Designing a minibinder for a Corynebacterium head-to-tail adaptor

The surface that this binder covers on the Corynebacterium head-to-tail adaptor runs from a group of strands and loops to a helix and the tail of the chain. It mixes exposed hydrophobic side chains with charged groups and open stretches of backbone. The binder is a helical protein of 68 residues. Its structures and binding effects are all computed rather than measured, and may be mistaken.

Target sequence: MPEELPEHGITPSMVAAGTTMPEQHVIDAAVHTVRSLCGWHVWPVREETVTVDTTGDDVVFLPTKRLHNVTEVSIDNEQIPPGEWSFSADGMLQLTRRPPAGFRRLAATITHGYDEVPDLAGVIGQMARRAGAPQESYQVGGISVGAPGAVTPQSTEWRIVDLYKLGPMP

Starting binder: SEDEEDRRRRLAAMLERMFNKLGITEEVEKPETMTREEFKRFLEELREKYKDNPEAVSVIERFLSPLQ

Structure prediction before any mutation:
Amino acid sequence: MPEELPEHGITPSMVAAGTTMPEQHVIDAAVHTVRSLCGWHVWPVREETVTVDTTGDDVVFLPTKRLHNVTEVSIDNEQIPPGEWSFSADGMLQLTRRPPAGFRRLAATITHGYDEVPDLAGVIGQMARRAGAPQESYQVGGISVGAPGAVTPQSTEWRIVDLYKLGPMP
Amino acid sequence: SEDEEDRRRRLAAMLERMFNKLGITEEVEKPETMTREEFKRFLEELREKYKDNPEAVSVIERFLSPLQ
């Protein structure tokens, strides 16, 4: 049976280097870490319903940096007609009327994310290779390192992660 | 118009708050007096000023996107 592809599309053979080929679950963990650091799933393109607070302003910021489409918008579970909202590629939702302010009052069904992220995938591969390396020599000076190998980005890798990181909300 | 002035003031306030959360103090002078094209130009200049800060650029581009 061919190997099932993970939803993020990164497999051990794609990130293997030299004698290091991390297992799928190590790659999945690195993906999860990067997505957590970014604050959103980043890739691939998917459809989902998001819920956001309203500030009382007719401009609402959705939790995405790449917005392809919006199919439904509701406030307090009442659907807003399609002619009464529009959106931008960077996740700004424009309403025709100001909504009431409150927690989690707006829901939107959105299609968003990048088609592919080869630079970020490279970072994930580097992180996974570090995390999957044998730990036989990881104790130094009698002090045990408590976590598996480093799964966080290094300084140069952070430059790439920051390109995809979801910024603050208003 | 008063509606356009109020909208420009609110957009500027949102931008300032988002920047403040990044540790950036940027004050938009008299945003209500800016035209759409002046506000776009202001944002483009701001993007150049903060070009080495990806989080700041991301914020600015959210405001630029609907003006394109």

The binder meets the target with its first and third helices. Each trial edits the running best, which is initially the starting design.

Trial 1 changes Val59 to Trp in the third helix, where the valine rests against target Pro168. The edit makes predicted binding much weaker. No reliable bound structure emerges, but a plausible reason is that the indole is too bulky for the space.

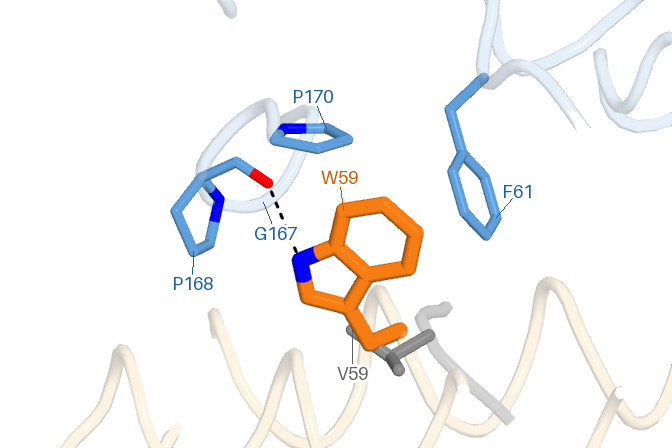
Val59 to Trp near target Phe61, Gly167, Pro168 and Pro170, with the old side chain gray, the new one orange and target residues blue. These views use one predicted model apiece and draw its polar contacts as dashes; a bond that most other predictions lack is treated as absent in the text.

Trial 2 changes Arg17 to Leu in the first helix, where the arginine only grazes target Pro170. Compared with the running best, this binder shows a large loss of predicted affinity. Its placement becomes uncertain, and so slight an original contact does not explain the loss.

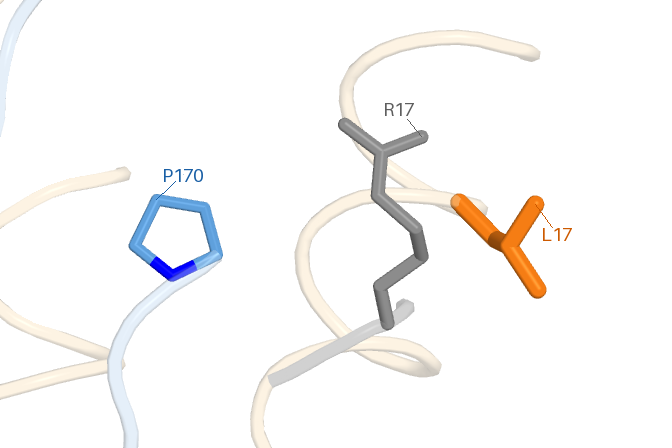
Arg17 to Leu, overlaid on the earlier pose, beside target Pro170.

Trial 3 combines Val59 to Phe with Phe63 to Leu in the third helix. The valine touches target Pro168, and the phenylalanine lies against target Phe61 and Met92. Given both edits, the binder will likely bind much worse. It finds no clear position on the target. Shifting aromatic bulk along the helix may spoil the fit, though neither edit is tested alone.

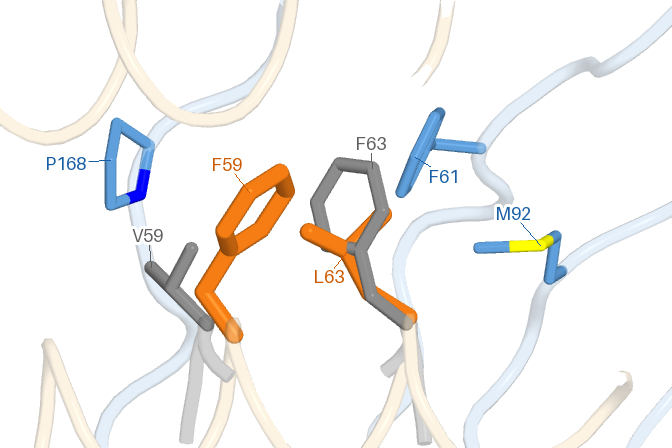
Val59 to Phe and Phe63 to Leu, overlaid on the earlier pose, with target Phe61, Met92 and Pro168.

Trial 4 changes Lys21 to Trp in the first helix. The lysine leans on target Pro168 and hydrogen bonds to the backbone of target Met169. The variant's modelled grip loosens sharply, leaving no dependable pose. A rigid ring probably cannot imitate a flexible chain with a hydrogen bond donor at its tip.

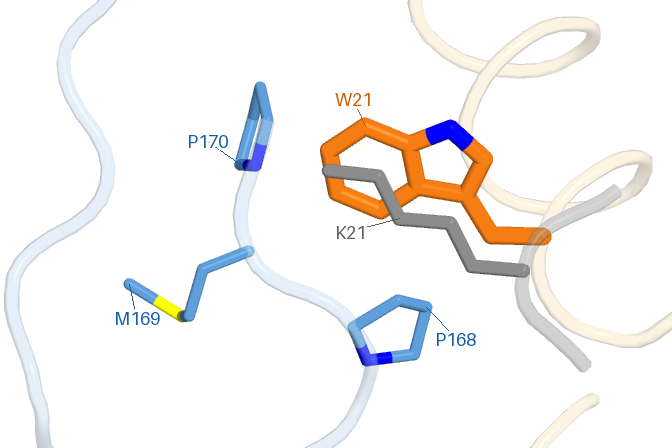
Lys21 to Trp beside target Pro168, Met169 and Pro170.

Trial 5 pairs Pro54 to Phe with Pro66 to Val, at opposite ends of the third helix. The prolines touch target Asp162 and Met92, respectively. Together the edits make predicted binding much stronger, and both are carried forward. Phe54 reaches target Leu163 as well as Asp162, while Val66 keeps the Met92 contact. Binder Arg62 now meets target Met92, and binder Ser65 hydrogen bonds to target Ser88, although binder Ser58 loses its bond to target Lys65. Broader packing or a more regular helix could be responsible, and the credit belongs to the pair.

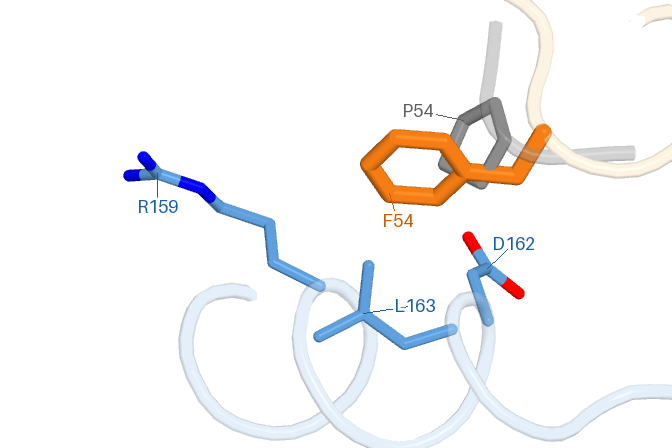
Pro54 to Phe with target Arg159, Asp162 and Leu163.

Trial 6 combines Met14 to Ile, in the first helix, with Phe63 to Asp. In the running best these residues contact target Asp57 and Phe61, respectively. By comparison, the variant shows a steep drop in computed affinity. Its pose is unresolved. Placing a carboxylate against an aromatic face is probably costly, but the branched isoleucine may also contribute.

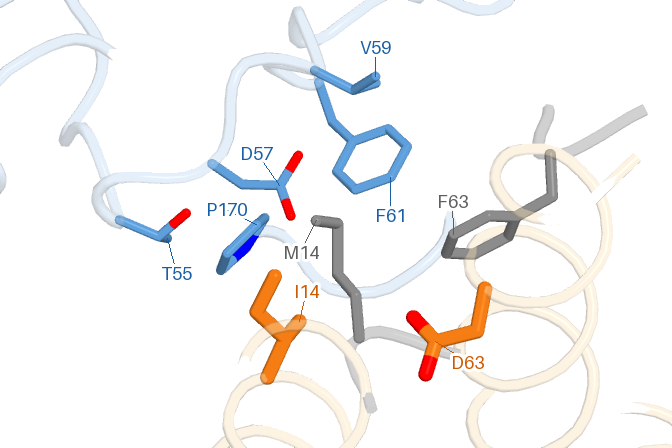
Met14 to Ile and Phe63 to Asp near target Asp57, Val59 and Phe61.

Trial 7 joins Lys21 to Arg with Phe54 to Pro. The lysine contacts target Pro168 and the Met169 backbone, and the phenylalanine covers target Asp162 and Leu163. With these edits, the binder is expected to bind far worse. Arg21 preserves the lysine's contacts, but Pro54 makes no steady contact. Hydrogen bonds from binder Arg62 to target Gly91 and from binder Ser65 to target Ser88 disappear. The third helix may be less well seated, though neither edit can be singled out.

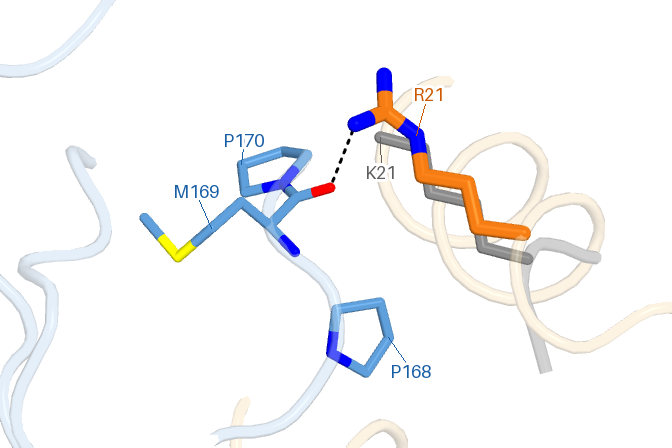
Lys21 to Arg beside target Pro168, Met169 and Pro170.

Trial 8 changes Arg10 to Tyr in the first helix. The arginine forms salt bridges with target Asp57 and Asp58 while lying against the like-charged target Arg98. The predicted grip loosens greatly, and no convincing complex forms. Tyrosine cannot make those salt bridges, which apparently matter more than any repulsion from Arg98.

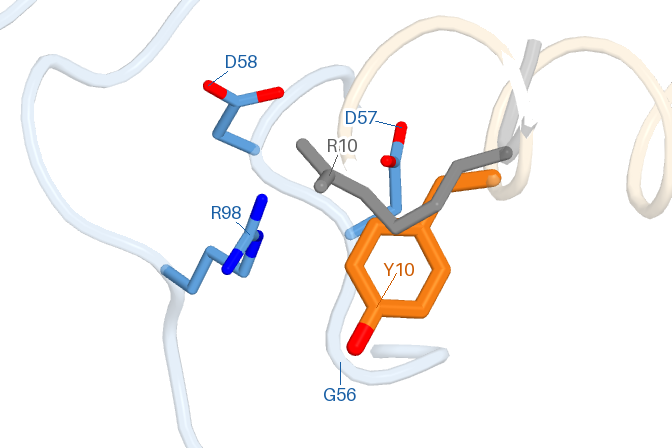
Arg10 to Tyr with target Asp57, Asp58 and Arg98.

Trial 9 changes binder Val59 to Glu, replacing the side chain that rests on target Pro168. This makes modelled binding much weaker. The glutamate gives up Pro168 to touch target Gly167 and hydrogen bond to its backbone, and binder Ser58 regains its bond to target Lys65. These gains probably cannot repay the cost of putting a charge in a nonpolar spot. Together with the aromatic variants, this suggests a need for something small and hydrophobic.

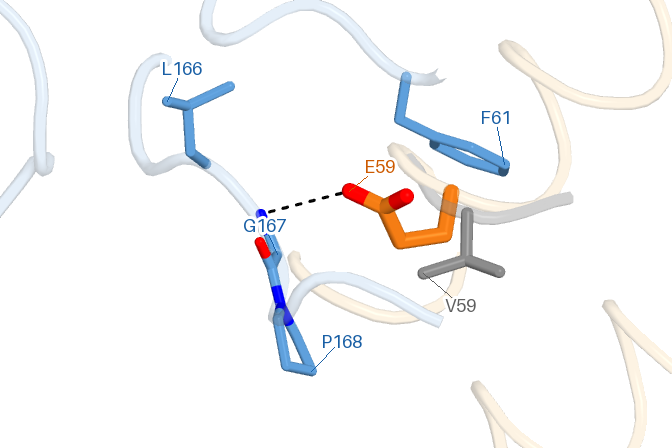
Val59 to Glu near target Phe61, Leu166, Gly167 and Pro168.

Trial 10 combines Met14 to Gly with Phe54 to Pro. The methionine touches target Asp57, and the phenylalanine touches target Asp162 and Leu163. Against the running best, this binder shows a large loss of expected affinity. It cannot be placed with confidence. Both edits remove packing surface, and glycine tends to destabilize helices, so either could contribute.

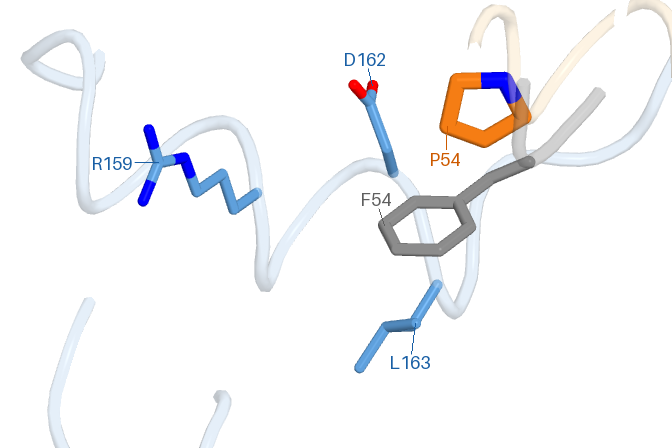
Phe54 to Pro with target Arg159, Asp162 and Leu163.

Trial 11 pairs Leu22 to Tyr, in the first helix, with Ser65 to Lys, in the third. The leucine sits on target Pro168, while the serine bonds to target Ser88 and touches target Asp90. Given these edits, the binder will likely bind much worse. Tyr22 still meets Pro168, and Lys65 trades the Ser88 bond for a salt bridge to Asp90 and contact with target Met92. However, binder Arg62 loses its hydrogen bonds to the backbone of target Leu62 and Asp90. The new salt bridge may be worth less than the network that the pair disturbs.

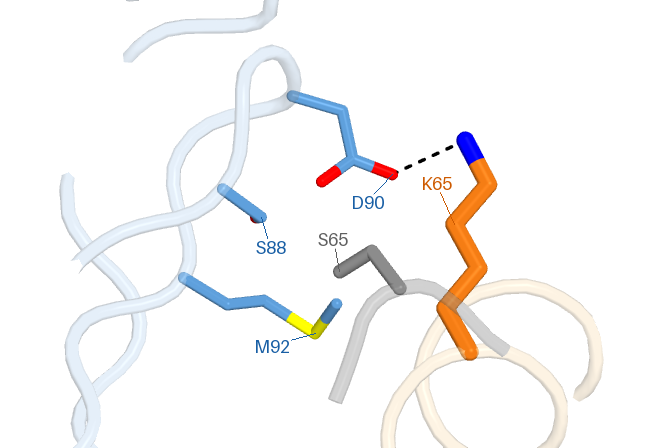
Ser65 to Lys beside target Ser88, Asp90 and Met92.

Trial 12 changes Arg62 to Phe in the third helix. The arginine lies against target Phe61 and Met92 and hydrogen bonds to the backbone of target Leu62, Asp90 and Gly91. The computed grip slackens severely, with no trustworthy pose. A phenyl ring can pack but cannot donate those bonds, which is the likely problem.

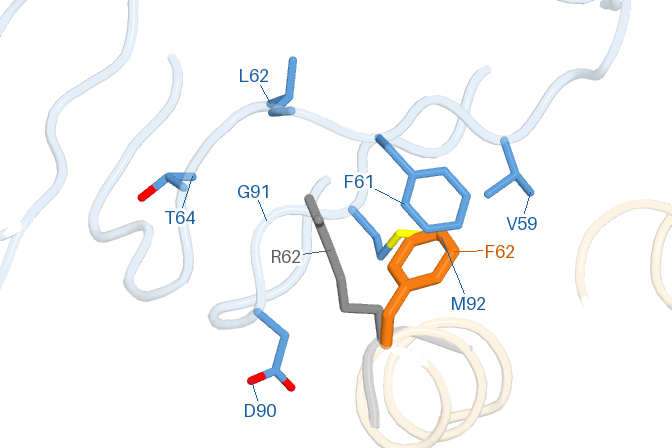
Arg62 to Phe, overlaid on the earlier pose, among target Phe61, Leu62, Asp90, Gly91 and Met92.

Trial 13 changes Met14 to Asn, where the methionine packs against target Asp57. The edit makes predicted binding far weaker. Asparagine forms a hydrogen bond to Asp57 in place of that packing. A long, flexible, nonpolar chain seems to suit this position better, consistent with the isoleucine and glycine trials.

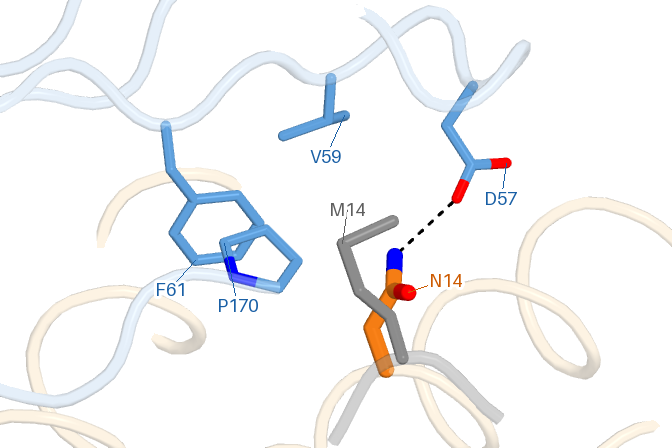
Met14 to Asn near target Asp57, Val59, Phe61 and Pro170.

Trial 14 combines Met18 to Leu, in the first helix, with Glu55 to Gln, in the third. The methionine nestles among target Phe61, Pro168 and Pro170, and the glutamate forms a salt bridge with target Lys65. Compared with the running best, the variant shows a gain in predicted affinity, and both edits are kept. Leu18 has the same partners as the methionine. Gln55 exchanges the salt bridge for hydrogen bonds to the backbone of target Asp162 and Lys65, and binder Arg62 gains a bond to the backbone of target Thr64. These bonds or a better leucine fit could explain the gain.

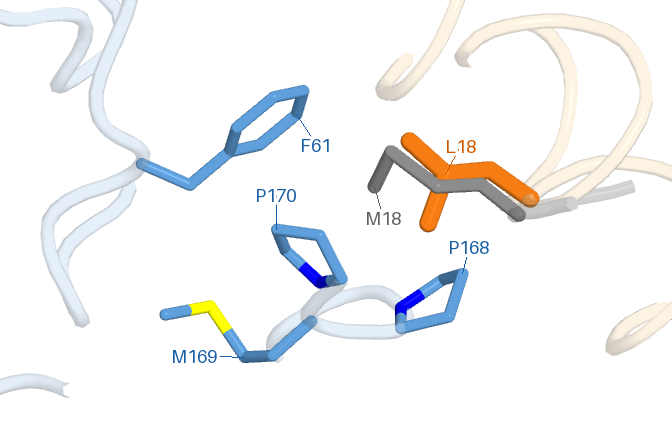
Met18 to Leu with target Phe61, Pro168, Met169 and Pro170.

Trial 15 changes Glu61 to Asn in the third helix, where the glutamate lies near the similarly negative target Asp90. With this edit, the binder is expected to bind better, and it becomes the running best. Asn61 only brushes Asp90, while binder Met14 and Val66 both gain contact with target Val59. Relief of charge repulsion is the likely reason.

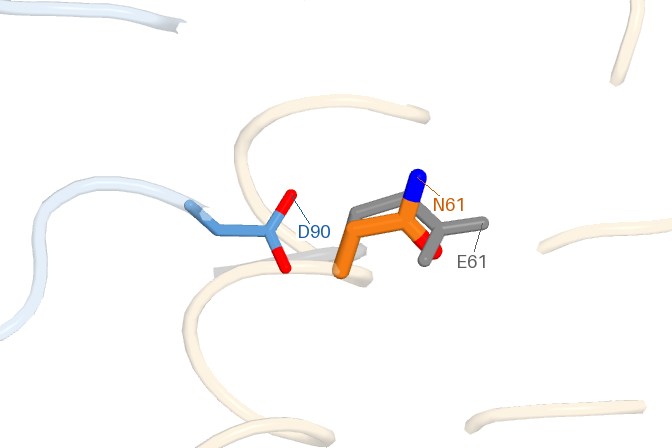
Glu61 to Asn beside target Asp90.

Trial 16 changes Lys40 to Arg in the second helix, where the lysine has no lasting contact with the target. The modelled grip neither tightens nor loosens appreciably, and the edit is not kept. Arginine also stays clear of the target, so it presumably matters little, although binder Gln55 no longer packs against target Lys65.

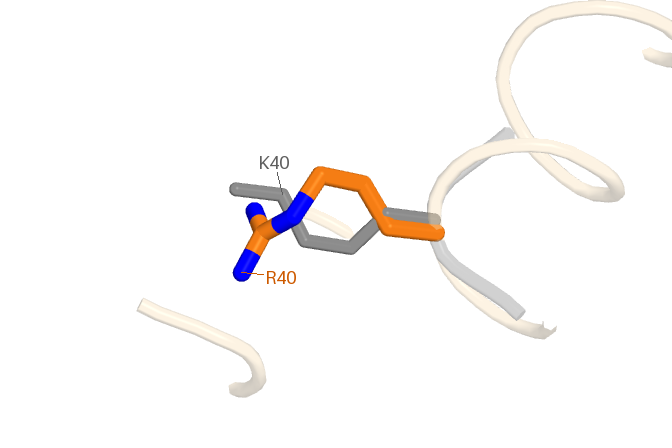
Lys40 to Arg, with no target residue close enough to be drawn.

Trial 17 combines Phe54 to Pro with Ile60 to Val, both in the third helix. The phenylalanine now touches target Arg159, Asp162 and Leu163, while the isoleucine has no consistent target partner. The edits make predicted binding essentially no different, and the running best stands. Pro54 retains Asp162 and Leu163, which may be enough, and Val60 remains out of steady contact.

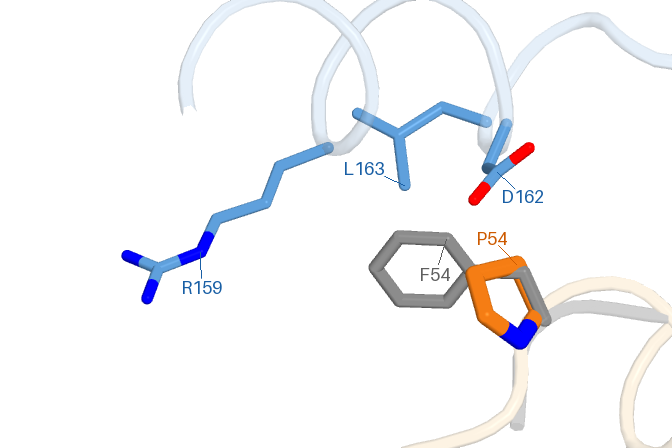
Phe54 to Pro near target Arg159, Asp162 and Leu163.

Trial 18 tests Phe54 to Pro alone, removing the ring that touches target Arg159, Asp162 and Leu163. Compared with the running best, computed affinity is about unchanged, and Phe54 stays. Proline again holds Asp162 and Leu163. The ring thus appears dispensable in this design, so the earlier differences involving position 54 may reflect the accompanying edits or the surrounding sequence.

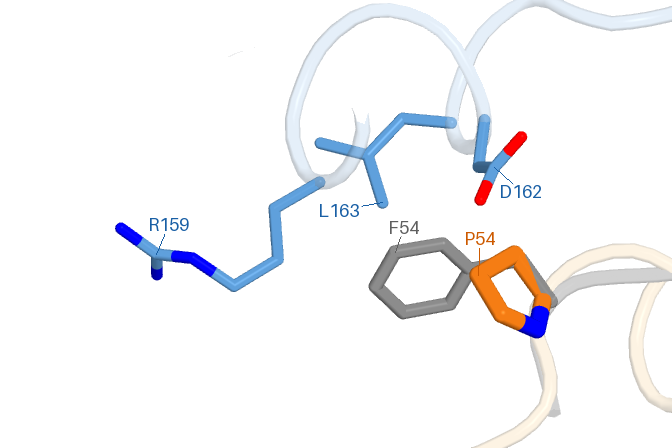
Phe54 to Pro beside target Arg159, Asp162 and Leu163.

The overall best is the design from trial 15, carrying Met18 to Leu, Pro54 to Phe, Glu55 to Gln, Glu61 to Asn and Pro66 to Val. It is predicted to bind far better than the start, with a confidently modelled interface.

Final binder: SEDEEDRRRRLAAMLERLFNKLGITEEVEKPETMTREEFKRFLEELREKYKDNFQAVSVINRFLSVLQ

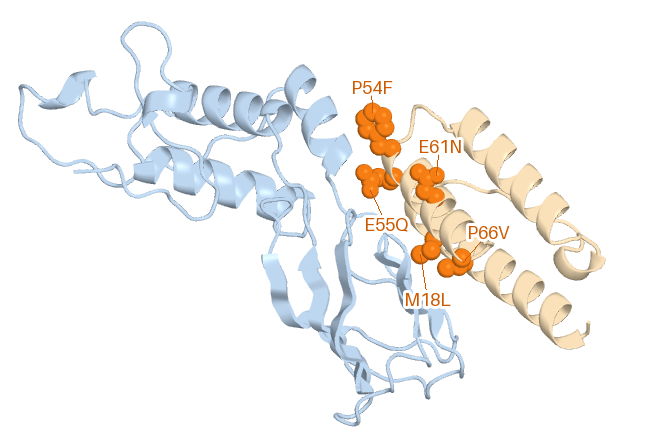
The whole final complex, with the target pale blue, the binder pale orange and side chains that differ from the start as orange spheres.

The predictions favor a binder that lays a close-fitting hydrophobic face over target Val59, Phe61, Met92, Pro168 and Pro170. That face includes a long nonpolar chain at binder position 14 and a small one at 59. Binder Leu18, Leu22, Phe63 and Val66 complete it, though these positions are tested only in paired edits. Position 54 accepts phenylalanine or proline in the final setting.

Around this face, the predictions favor binder Arg10 opposite target Asp57 and Asp58, and a neutral residue at binder position 61 near target Asp90. The favored design also offers hydrogen bonds to the target's backbone from Lys21, Gln55 and especially Arg62, and to target Ser88 from Ser65. The predictions argue against bulk or charge at binder position 59, a short polar residue at 14, leucine at 17, and aromatic replacements at 10, 21 or 62. A new hydrogen bond or salt bridge appears to be poor compensation when it displaces hydrophobic packing or the backbone bonds of Arg62.